Client: The site is a strand-rich surface crowded with acidic side chains, yet it also has a small greasy patch. A binder must answer the charge without wasting the patch. The target is a YceI-like lipid/polyisoprenoid-binding domain protein from Bdellovibrio, and the binder is a nanobody, numbered sequentially along its chain.
Target: MRTLLFSVIATSLVTTTAYATKFDVDKAHTNVSFTAPHLMVSKVKGRFDQVSGTFEFDEKSMKLSDINVTIKTESINTNEADRDKHMRSPDFFDVAKFPEMTFKSTNVKYDKNKPDKVEGDLTIRGITKKVTLDVDYNGAVTDPWGNRVITFEAEGEVNRKDFGLNWNKAMDKGGFVVGDKIKIEIDGEAKVAAAPTAPKK
Starting nanobody: QVQLVESGGGLVRPGGSLRLSCAASGSTPELRSMGWYRQAPGKQRELVARIRNPGGILYADSVKGRFTISRDNAKNAVYLQMNSLKPEDTAVYYCNAKVSRRRRSRYWGQGTQVTVSS

Predicted starting complex, target first:
């Protein structure tokens, strides 16, 4: 009489397989880069070498959610040591006070059943602004260890002044007029996350 | 306005080799990544190999060690050298490219047939 209801509940609890949809960004194969316009025709390009993140993705439904990315600001790299030192200073990222930038998704928009745009909260220098990134899912493979690996690209623009990056350009080498709109490009891989182990003791 | 033109498909015996080529024509934007995908009859399209700039190369496990992706940035071209071909490699192969522009720019070729048969 009541045993069928209890058995169904117990079976559902034992057979959960929710592990397969969480992905970790593979920092060894992911590049977070930016381009700032420079006076006239030149551009300043840089990247952040230390990125981590997680998200939920279902390859069958193409559903994408719960994107959380962290970037260590000290990892800024423009291939010029003096500029990188200045960008770590209180004039820019102030890495001593703000060691991380973060992005947390709030909404995902789809086009033709594929992820197309991700809206989220970007925090830089302690200031949080809503931004929109264009995203592309480029496919998945199984690696030699049996892990599912996906490849993706993302891009967007931000205004650096929205994040208190108001440095007056006078201190940048090679020019005083650096444009305010910063192009962001992300090219990377993610792997299915290992299932969490229960805490011991 | 980028067009991708694939070539190099055909019929080959098991154990043979083919080299696929894909060239981008039109306005010459900076290519961020290019890749090869394949679709066998009755199956979903799958990633075979992708090459990024910057970044690396990713191969499907089923082709690693047999296939080699390469690119020629001066020609905006990507190549797939396919060695030790197996009947399971029979499919239509598609080229895909992502370009560096402020607007979205993903492009697909029309596909080239590869048939591996005795």
């Amino acid at each position: 009489m009541r045993t069928l209801l209890f058995s169904v509940i117990a079976t559902s609890l034992v057979t959960t397989t929710a592990y397969a949809t969480k992905f970790d960004v593979d920092k060894a194969h992911t590049n977070v880069s930016f381009t700032a316009p420079h006076l006239m025709v030149s551009k300043v390009k840089g990247r952040f070498d230390q990125v981590s993140g997680t998200f939920e993705f279902d390859e069958k439904s193409m559903k994408l959610s719960d994107i959380n990315v962290t970037i260590k600001t000290e990892s800024i790299n423009t291939n010029e040591a003096d500029r990188d030192k200045h960008m770590r200073s209180p004039d820019f990222f102030d890495v001593a006070k703000f060691p991380e930038m973060t992005f947390k998704s709030t909404n995902v928009k789809y086009d033709k059943n594929k992820p197309d745009k991700v809206e989220g909260d970007l925090t830089i220098r302690g200031i949080t602004k809503k931004v929109t990134l264009d995203v592309d899912y480029n496919g998945a493979v199984t690696d030699p260890w049996g892990n599912r690996v996906i490849t993706f690209e993302a891009e967007g623009e931000v205004n650096r002044k929205d994040f208190g990056l108001n440095w007056n350009k006078a201190m940048d080498k090679g020019g005083f007029v650096v444009g305010d709109k910063i192009k962001i490009e992300i090219d990377g891989e993610a792997k299915v996350a290992a299932a969490p182990t229960a805490p011991k003791k | 306005q980028v067009q991708l033109v694939e070539s190099g498909g055909g019929l080959v015996r098991p154990g043979g080799s083919l080299r696929l080529s894909c060239a981008a024509s039109g306005s010459t934007p900076e290519l961020r990544s290019m890749g090869w995908y394949r679709q066998a009859p009755g199956k979903q399209r799958e990633l075979v190999a992708r090459i990024r700039n910057p970044g690396g190369i990713l191969y499907a496990d089923s082709v690693k060690g047999r296939f080699t992706i390469s690119r020629d940035n001066a020609k905006n071209a990507v190549y797939l050298q396919m060695n030790s071909l197996k009947p399971e490699d029979t499919a239509v192969y598609y080229c895909n490219a992502k370009v560096s522009r402020r607007r979205r720019s993903r492009y697909w070729g029309q596909g080239t047939q590869v048939t591996v048969s005795s």
How far can we trust what follows?

Consultant: As prediction only. Every structure is modelled, and every outcome is a computed judgement of the interface, not a measurement.

Client: Round one: binder Arg32 to His, with Ser100 to Ala. What do the old residues do?

Consultant: Arg32, in CDR1, forms salt bridges with target Glu155, Glu185 and Asp187 and hydrogen-bonds to the backbone of Ile186. Ser100, in CDR3, only grazes Lys183 and Glu185. The pair is far inferior by the score, so the start stands. The model no longer places the binder reliably. Histidine is shorter and mostly uncharged at neutral pH, which probably suits these acids poorly.

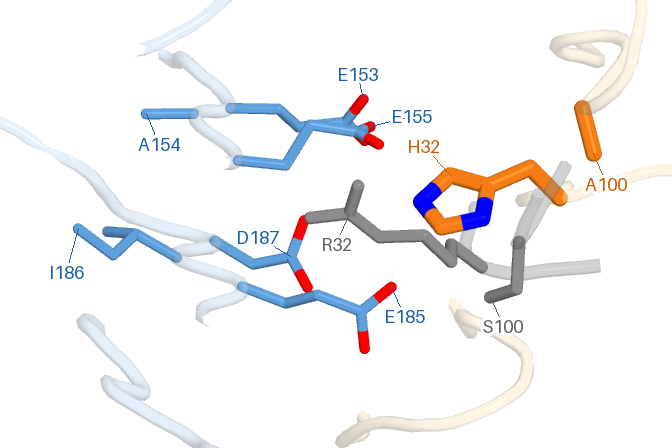
Binder Arg32 to His and Ser100 to Ala near target Glu155, Glu185 and Asp187, with old side chains gray, new ones orange and target residues blue. In every panel, a dashed line is a polar contact in that particular model; the text follows the consensus of the predictions, so the two can differ.

Client: Next, two CDR3 replacements: Arg102 to His and Arg104 to Tyr.

Consultant: Arg102 has a salt bridge with target Glu157; Arg104 has no lasting contact. Together the replacements are predicted to be neutral, and they are not carried forward. Neither new side chain holds a steady contact, so the Glu157 salt bridge may contribute little.

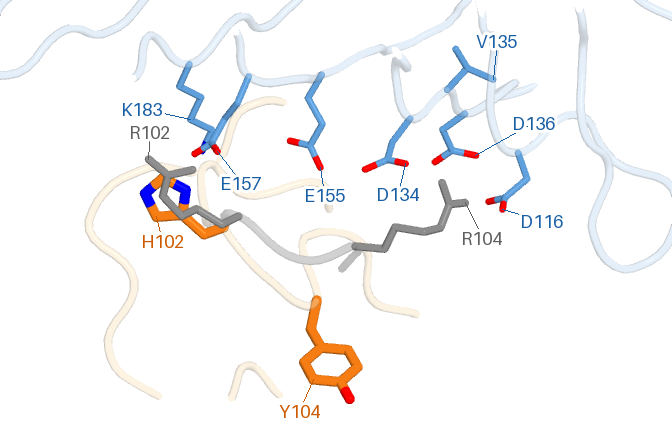
Binder Arg102 to His and Arg104 to Tyr, with target Asp136, Glu155 and Glu157 among the residues drawn.

Client: What about Arg32 to Met together with Arg50 to Lys?

Consultant: Arg32 has the acidic contacts already described. Arg50, in CDR2, lies against target Asn138 and forms a salt bridge with Glu153. This round is expected to reduce affinity sharply, and the start remains the best design so far. No dependable placement emerges. Lysine keeps a positive charge but methionine does not, so the loss at 32 is the likelier problem, though the pair isn't separated.

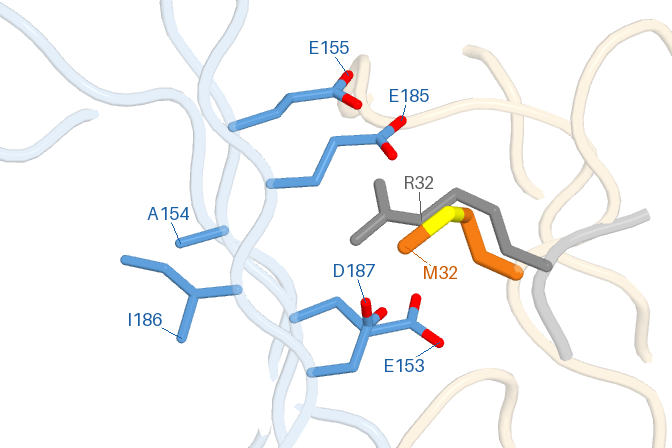
Binder Arg32 to Met, laid onto the earlier design's pose, near target Glu155, Glu185 and Asp187.

Client: And Arg32 to Asn with Arg102 to Gly?

Consultant: The old arginines are the ones that meet the Glu155, Glu185 and Asp187 cluster and Glu157, respectively. The double replacement strongly underperforms in silico and is dropped. Again the model can't settle the complex. Asparagine is polar but short and uncharged, so it probably can't replace arginine among these acids.

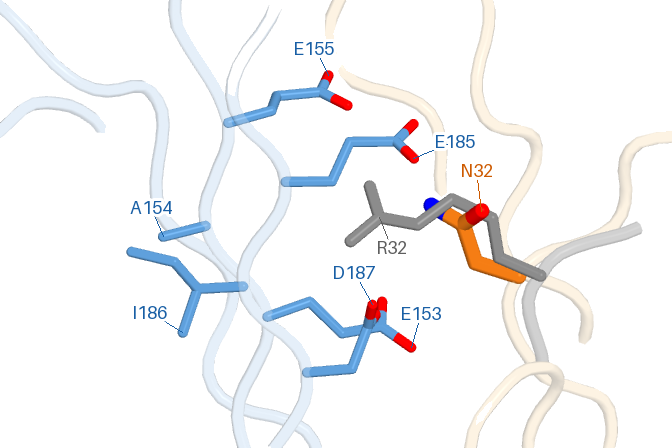
Binder Arg32 to Asn, laid onto the earlier design's pose, near target Glu155, Glu185 and Asp187.

Client: Now a triple: Leu58 to Glu, Arg104 to His and Arg106 to His.

Consultant: Leu58, in CDR2, covers target Val141, Val149 and Thr151. Arg104 is idle, while Arg106 pairs with Asp136. The triple is predicted to be highly deleterious and isn't kept. The modelled interface loses its definition. A charged glutamate is a poor match for the valines Leu58 covers, which may explain much of this, but three changes arrive at once.

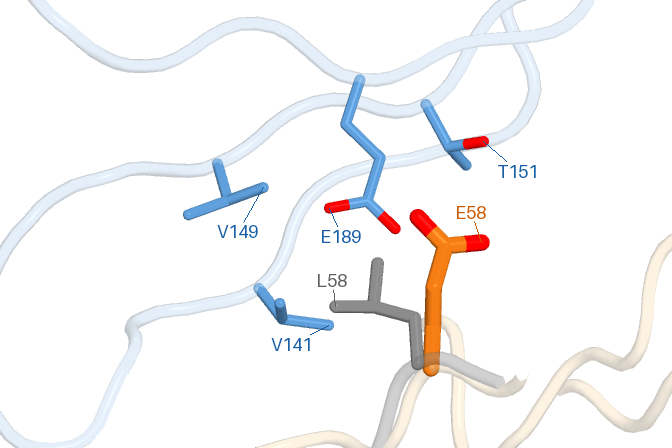
Binder Leu58 to Glu, laid onto the earlier design's pose, beside target Val141, Val149 and Thr151.

Client: Consider Ser100 to Met and Arg106 to Lys.

Consultant: Ser100 makes only marginal contact with Lys183 and Glu185; Arg106 rests on target Asp136 and forms a salt bridge with it. This pair is superior by the score and becomes the best design so far. Lys106 still lies against Asp136, but without a modelled salt bridge, and Met100 just reaches Glu185. Arg32 also loses its salt bridge with Glu185. The contacts don't explain the gain.

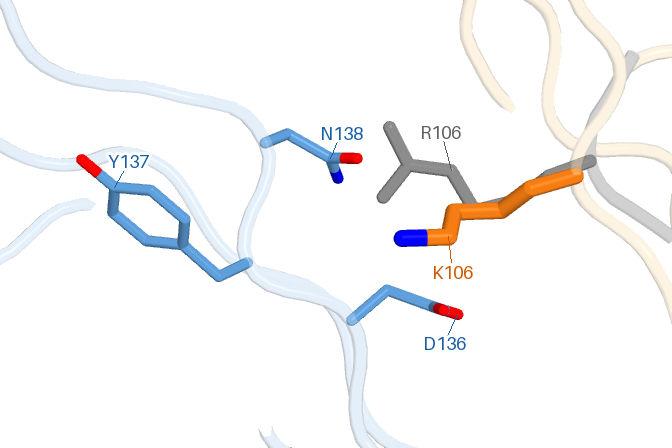
Binder Arg106 to Lys, with target Asp136, Tyr137 and Asn138.

Client: Building on that, Arg101 to Gly and Arg104 to Lys?

Consultant: Arg101 has slight contact with target Lys183, and Arg104 has little more with Asp111. The two replacements are expected to enhance affinity, and both are carried forward. Lys104 now forms salt bridges with Asp116 and Asp136 and hydrogen-bonds to the backbone of Val135. Nearby, Arg103 settles against Asp134. New charge pairing by Lys104 plausibly helps, though Gly101 could also contribute.

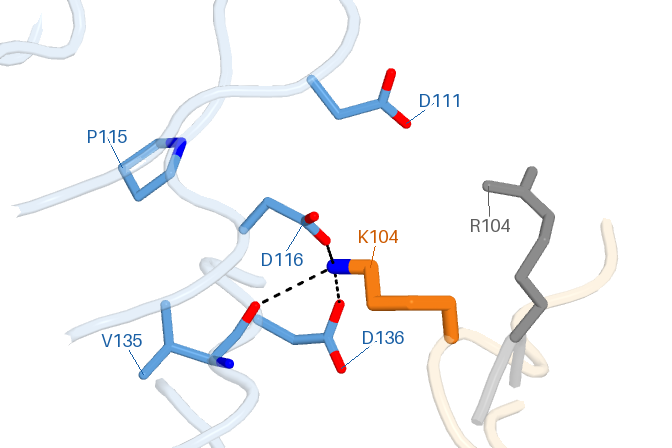
Binder Arg104 to Lys, with target Asp116, Val135 and Asp136 among the residues drawn.

Client: Then Arg32 to Asn, Pro54 to Glu and Gly56 to Tyr, all together.

Consultant: Arg32 now bridges target Glu155 and Asp187 and hydrogen-bonds to the backbones of Ala154 and Ile186. Pro54 rests on Asn31, and Gly56 touches nothing steadily. The trio is far inferior by the score, leaving the best design so far unchanged. The binder shifts: Glu54 finds a salt bridge with Lys45, but Asn32 has only marginal contacts and Tyr56 none that lasts. Ser33 loses its hydrogen bond to Glu153. Losing the arginine's charge may be what costs most.

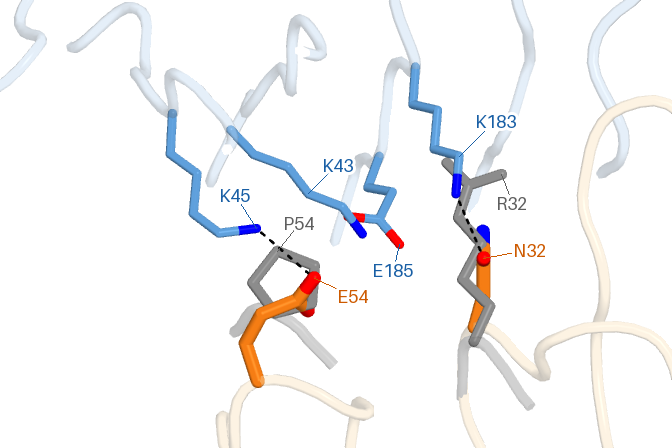
Binder Arg32 to Asn and Pro54 to Glu, with the old binder laid onto the new pose, near target Lys45, Lys183 and Glu185.

Client: Suppose Arg32 stays, and Pro54 to Glu and Gly56 to Tyr are joined by Lys98 to Gly?

Consultant: Pro54 and Gly56 start as before; Lys98, in CDR3, forms a salt bridge with target Asp136 and packs against Glu153. This combination outperforms the best design so far in silico and replaces it. Tyr56 now lies against His29 and Glu189 and hydrogen-bonds to Glu189. Glu54 barely meets Asn31, and Gly98 has no steady contact. Arg52 gives up its salt bridge with Glu189 but gains a hydrogen bond to the backbone of Asp187. Tyrosine's aromatic, polar side chain is a plausible source of the gain, but the three aren't isolated.

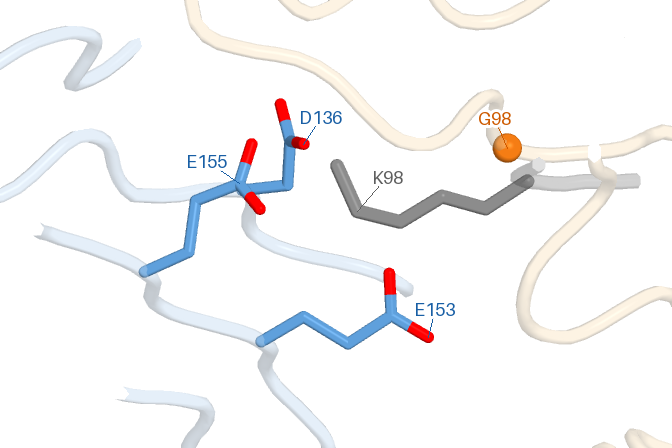
Binder Lys98 to Gly, near target Asp136, Glu153 and Glu155.

Client: From there, Arg32 to Asn, Ser33 to Ala and Met100 to Phe?

Consultant: Arg32 has salt bridges with target Glu153 and Asp187, Ser33 hydrogen-bonds to Glu153, and Met100 just brushes Glu185. The trio is predicted to be deleterious, though less severely than the earlier Arg32 replacements, and it is set aside. Asn32, Ala33 and Phe100 all have only slight contacts. Arg50 and Arg52 pick up new salt bridges with the acids, which evidently don't make up the difference in the prediction. Lost charge and polarity in CDR1 may be why.

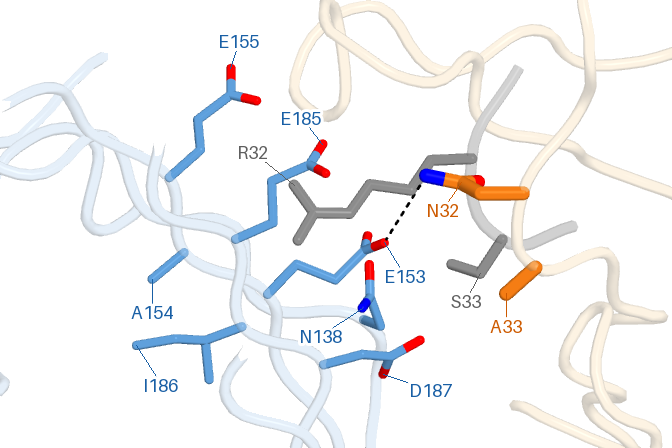
Binder Arg32 to Asn and Ser33 to Ala, with target Glu153, Ile186 and Asp187 among the residues drawn.

Client: Ser33 to Glu, with Leu58 to Ile?

Consultant: Ser33 holds that hydrogen bond to target Glu153, while Leu58 packs on Val141, Thr151 and Glu189. By the score, this pair is far inferior, and it goes no further. The pose becomes unreliable. Glutamate at 33 would set negative charge facing Glu153, a likely source of repulsion; the share due to isoleucine is unknown.

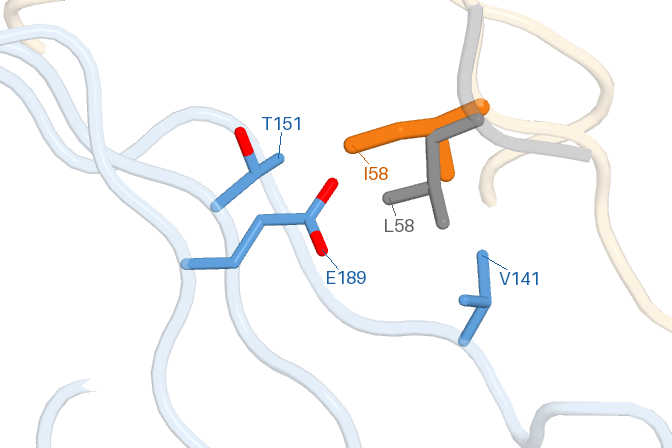
Binder Leu58 to Ile, laid onto the earlier design's pose, beside target Val141, Thr151 and Glu189.

Client: What of Arg32 to Val and Arg50 to Ser?

Consultant: Arg32 still pairs with target Glu153 and Asp187, and Arg50 now packs on Asn138. A large drop in affinity is predicted, so neither replacement is retained. No trustworthy complex forms in the model. Valine offers neither charge nor polarity to the acids around position 32, a probable handicap.

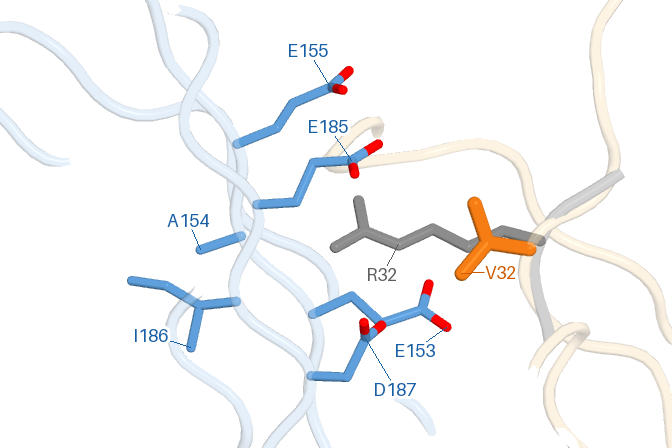
Binder Arg32 to Val, laid onto the earlier design's pose, near target Glu153, Ile186 and Asp187.

Client: And Ser33 to Leu, Arg52 to Lys and Leu58 to Phe?

Consultant: Ser33 bonds to target Glu153; Arg52 packs on Asp187 and hydrogen-bonds to the backbones of His29 and Asp187; Leu58 covers its usual patch. The triple underperforms badly in silico, and the best design so far holds. The model is again unsure where the binder sits. Leucine can't replace serine's side-chain hydrogen bond, but the blame can't be divided among the three.

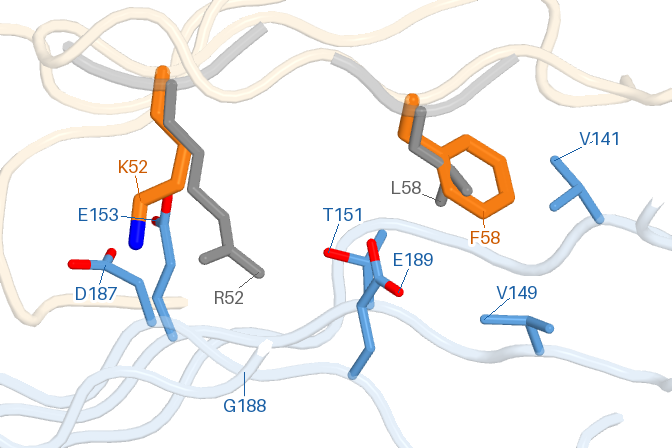
Binder Arg52 to Lys and Leu58 to Phe, laid onto the earlier design's pose, with target Val141, Asp187 and Glu189 among the residues drawn.

Client: Try Met100 to Arg and Lys106 to Ile.

Consultant: Met100 has only a glancing contact with target Glu185. Lys106 hydrogen-bonds to Asn138 and to the backbone of Tyr137. Together these are predicted to be strongly deleterious and are discarded. The predicted placement is lost. Isoleucine can't make the hydrogen bonds of lysine's side chain, a reasonable suspect, though Arg100 isn't cleared.

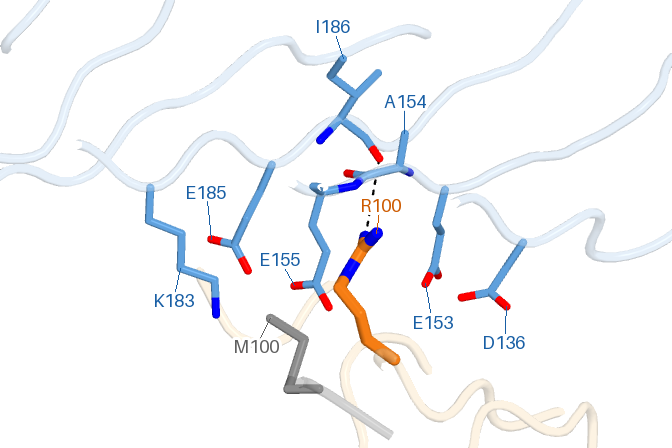
Binder Met100 to Arg, with target Asp136, Glu153 and Glu185 among the residues drawn.

Client: Arg32 to Asn, Arg50 to Leu and Gly101 to Lys?

Consultant: Arg32 and Arg50 have the contacts just described, with the acids and Asn138; Gly101 merely nears target Glu155. This set is expected to reduce affinity greatly and is rejected. No reliable pose remains. Lys101 adds a positive charge, but that evidently doesn't rescue the loss of two arginines.

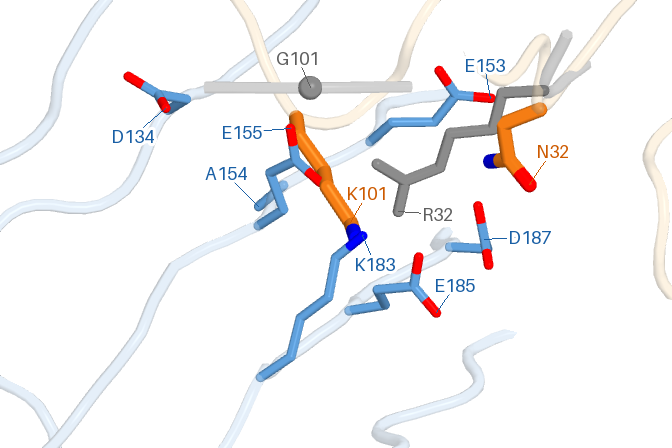
Binder Arg32 to Asn and Gly101 to Lys, laid onto the earlier design's pose, with target Glu153, Glu155 and Asp187 among the residues drawn.

Client: Which design stands at the end?

Consultant: The one with Pro54 to Glu, Gly56 to Tyr, Lys98 to Gly, Ser100 to Met, Arg101 to Gly, Arg104 to Lys and Arg106 to Lys. It is predicted to be far superior to the start, with a confidently modelled interface.
Final nanobody: QVQLVESGGGLVRPGGSLRLSCAASGSTPELRSMGWYRQAPGKQRELVARIRNEGYILYADSVKGRFTISRDNAKNAVYLQMNSLKPEDTAVYYCNAGVMGRRKSKYWGQGTQVTVSS

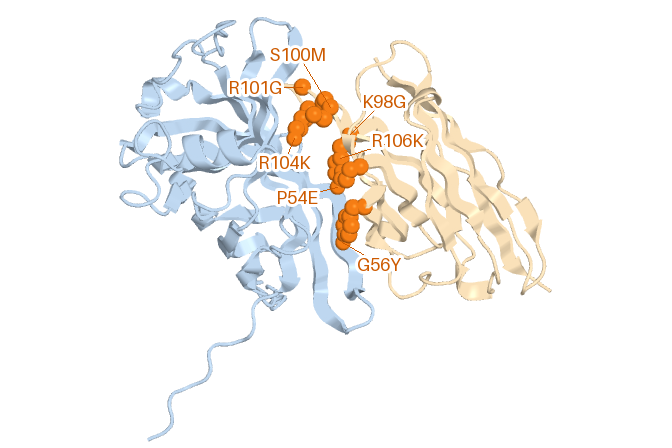
The whole final complex, with the target pale blue, the binder pale orange and the side chains that differ from the start shown as orange spheres.

Client: So what does this target want from a binder?

Consultant: The predictions favor a long, positively charged arginine at 32, facing Glu153 and Asp187. His, Met, Asn and Val all accompany losses there, always alongside other changes. Glu54 and Tyr56 fail with Asn32 but succeed with Arg32 and Gly98, which adds to the suspicion about Asn32.

Keep small, polar Ser33 near Glu153, and Leu58 over Val141 and Thr151; every set that alters either one loses. Retaining Arg50 and Arg52 is prudent, though their replacements are never tested alone. Tyr56 looks useful against His29 and Glu189. In CDR3, lysines at 104 and 106 suit the Asp116, Asp136 and Asn138 region, while glycine is accepted at 98 and 101.

Avoid trading Arg32 for a short or uncharged side chain, placing acid at 33 or 58, or putting a greasy residue at 106. More positive charge isn't automatically better: the favored design has fewer positive residues than the start, but keeps them where the target's acids and polar groups can use them.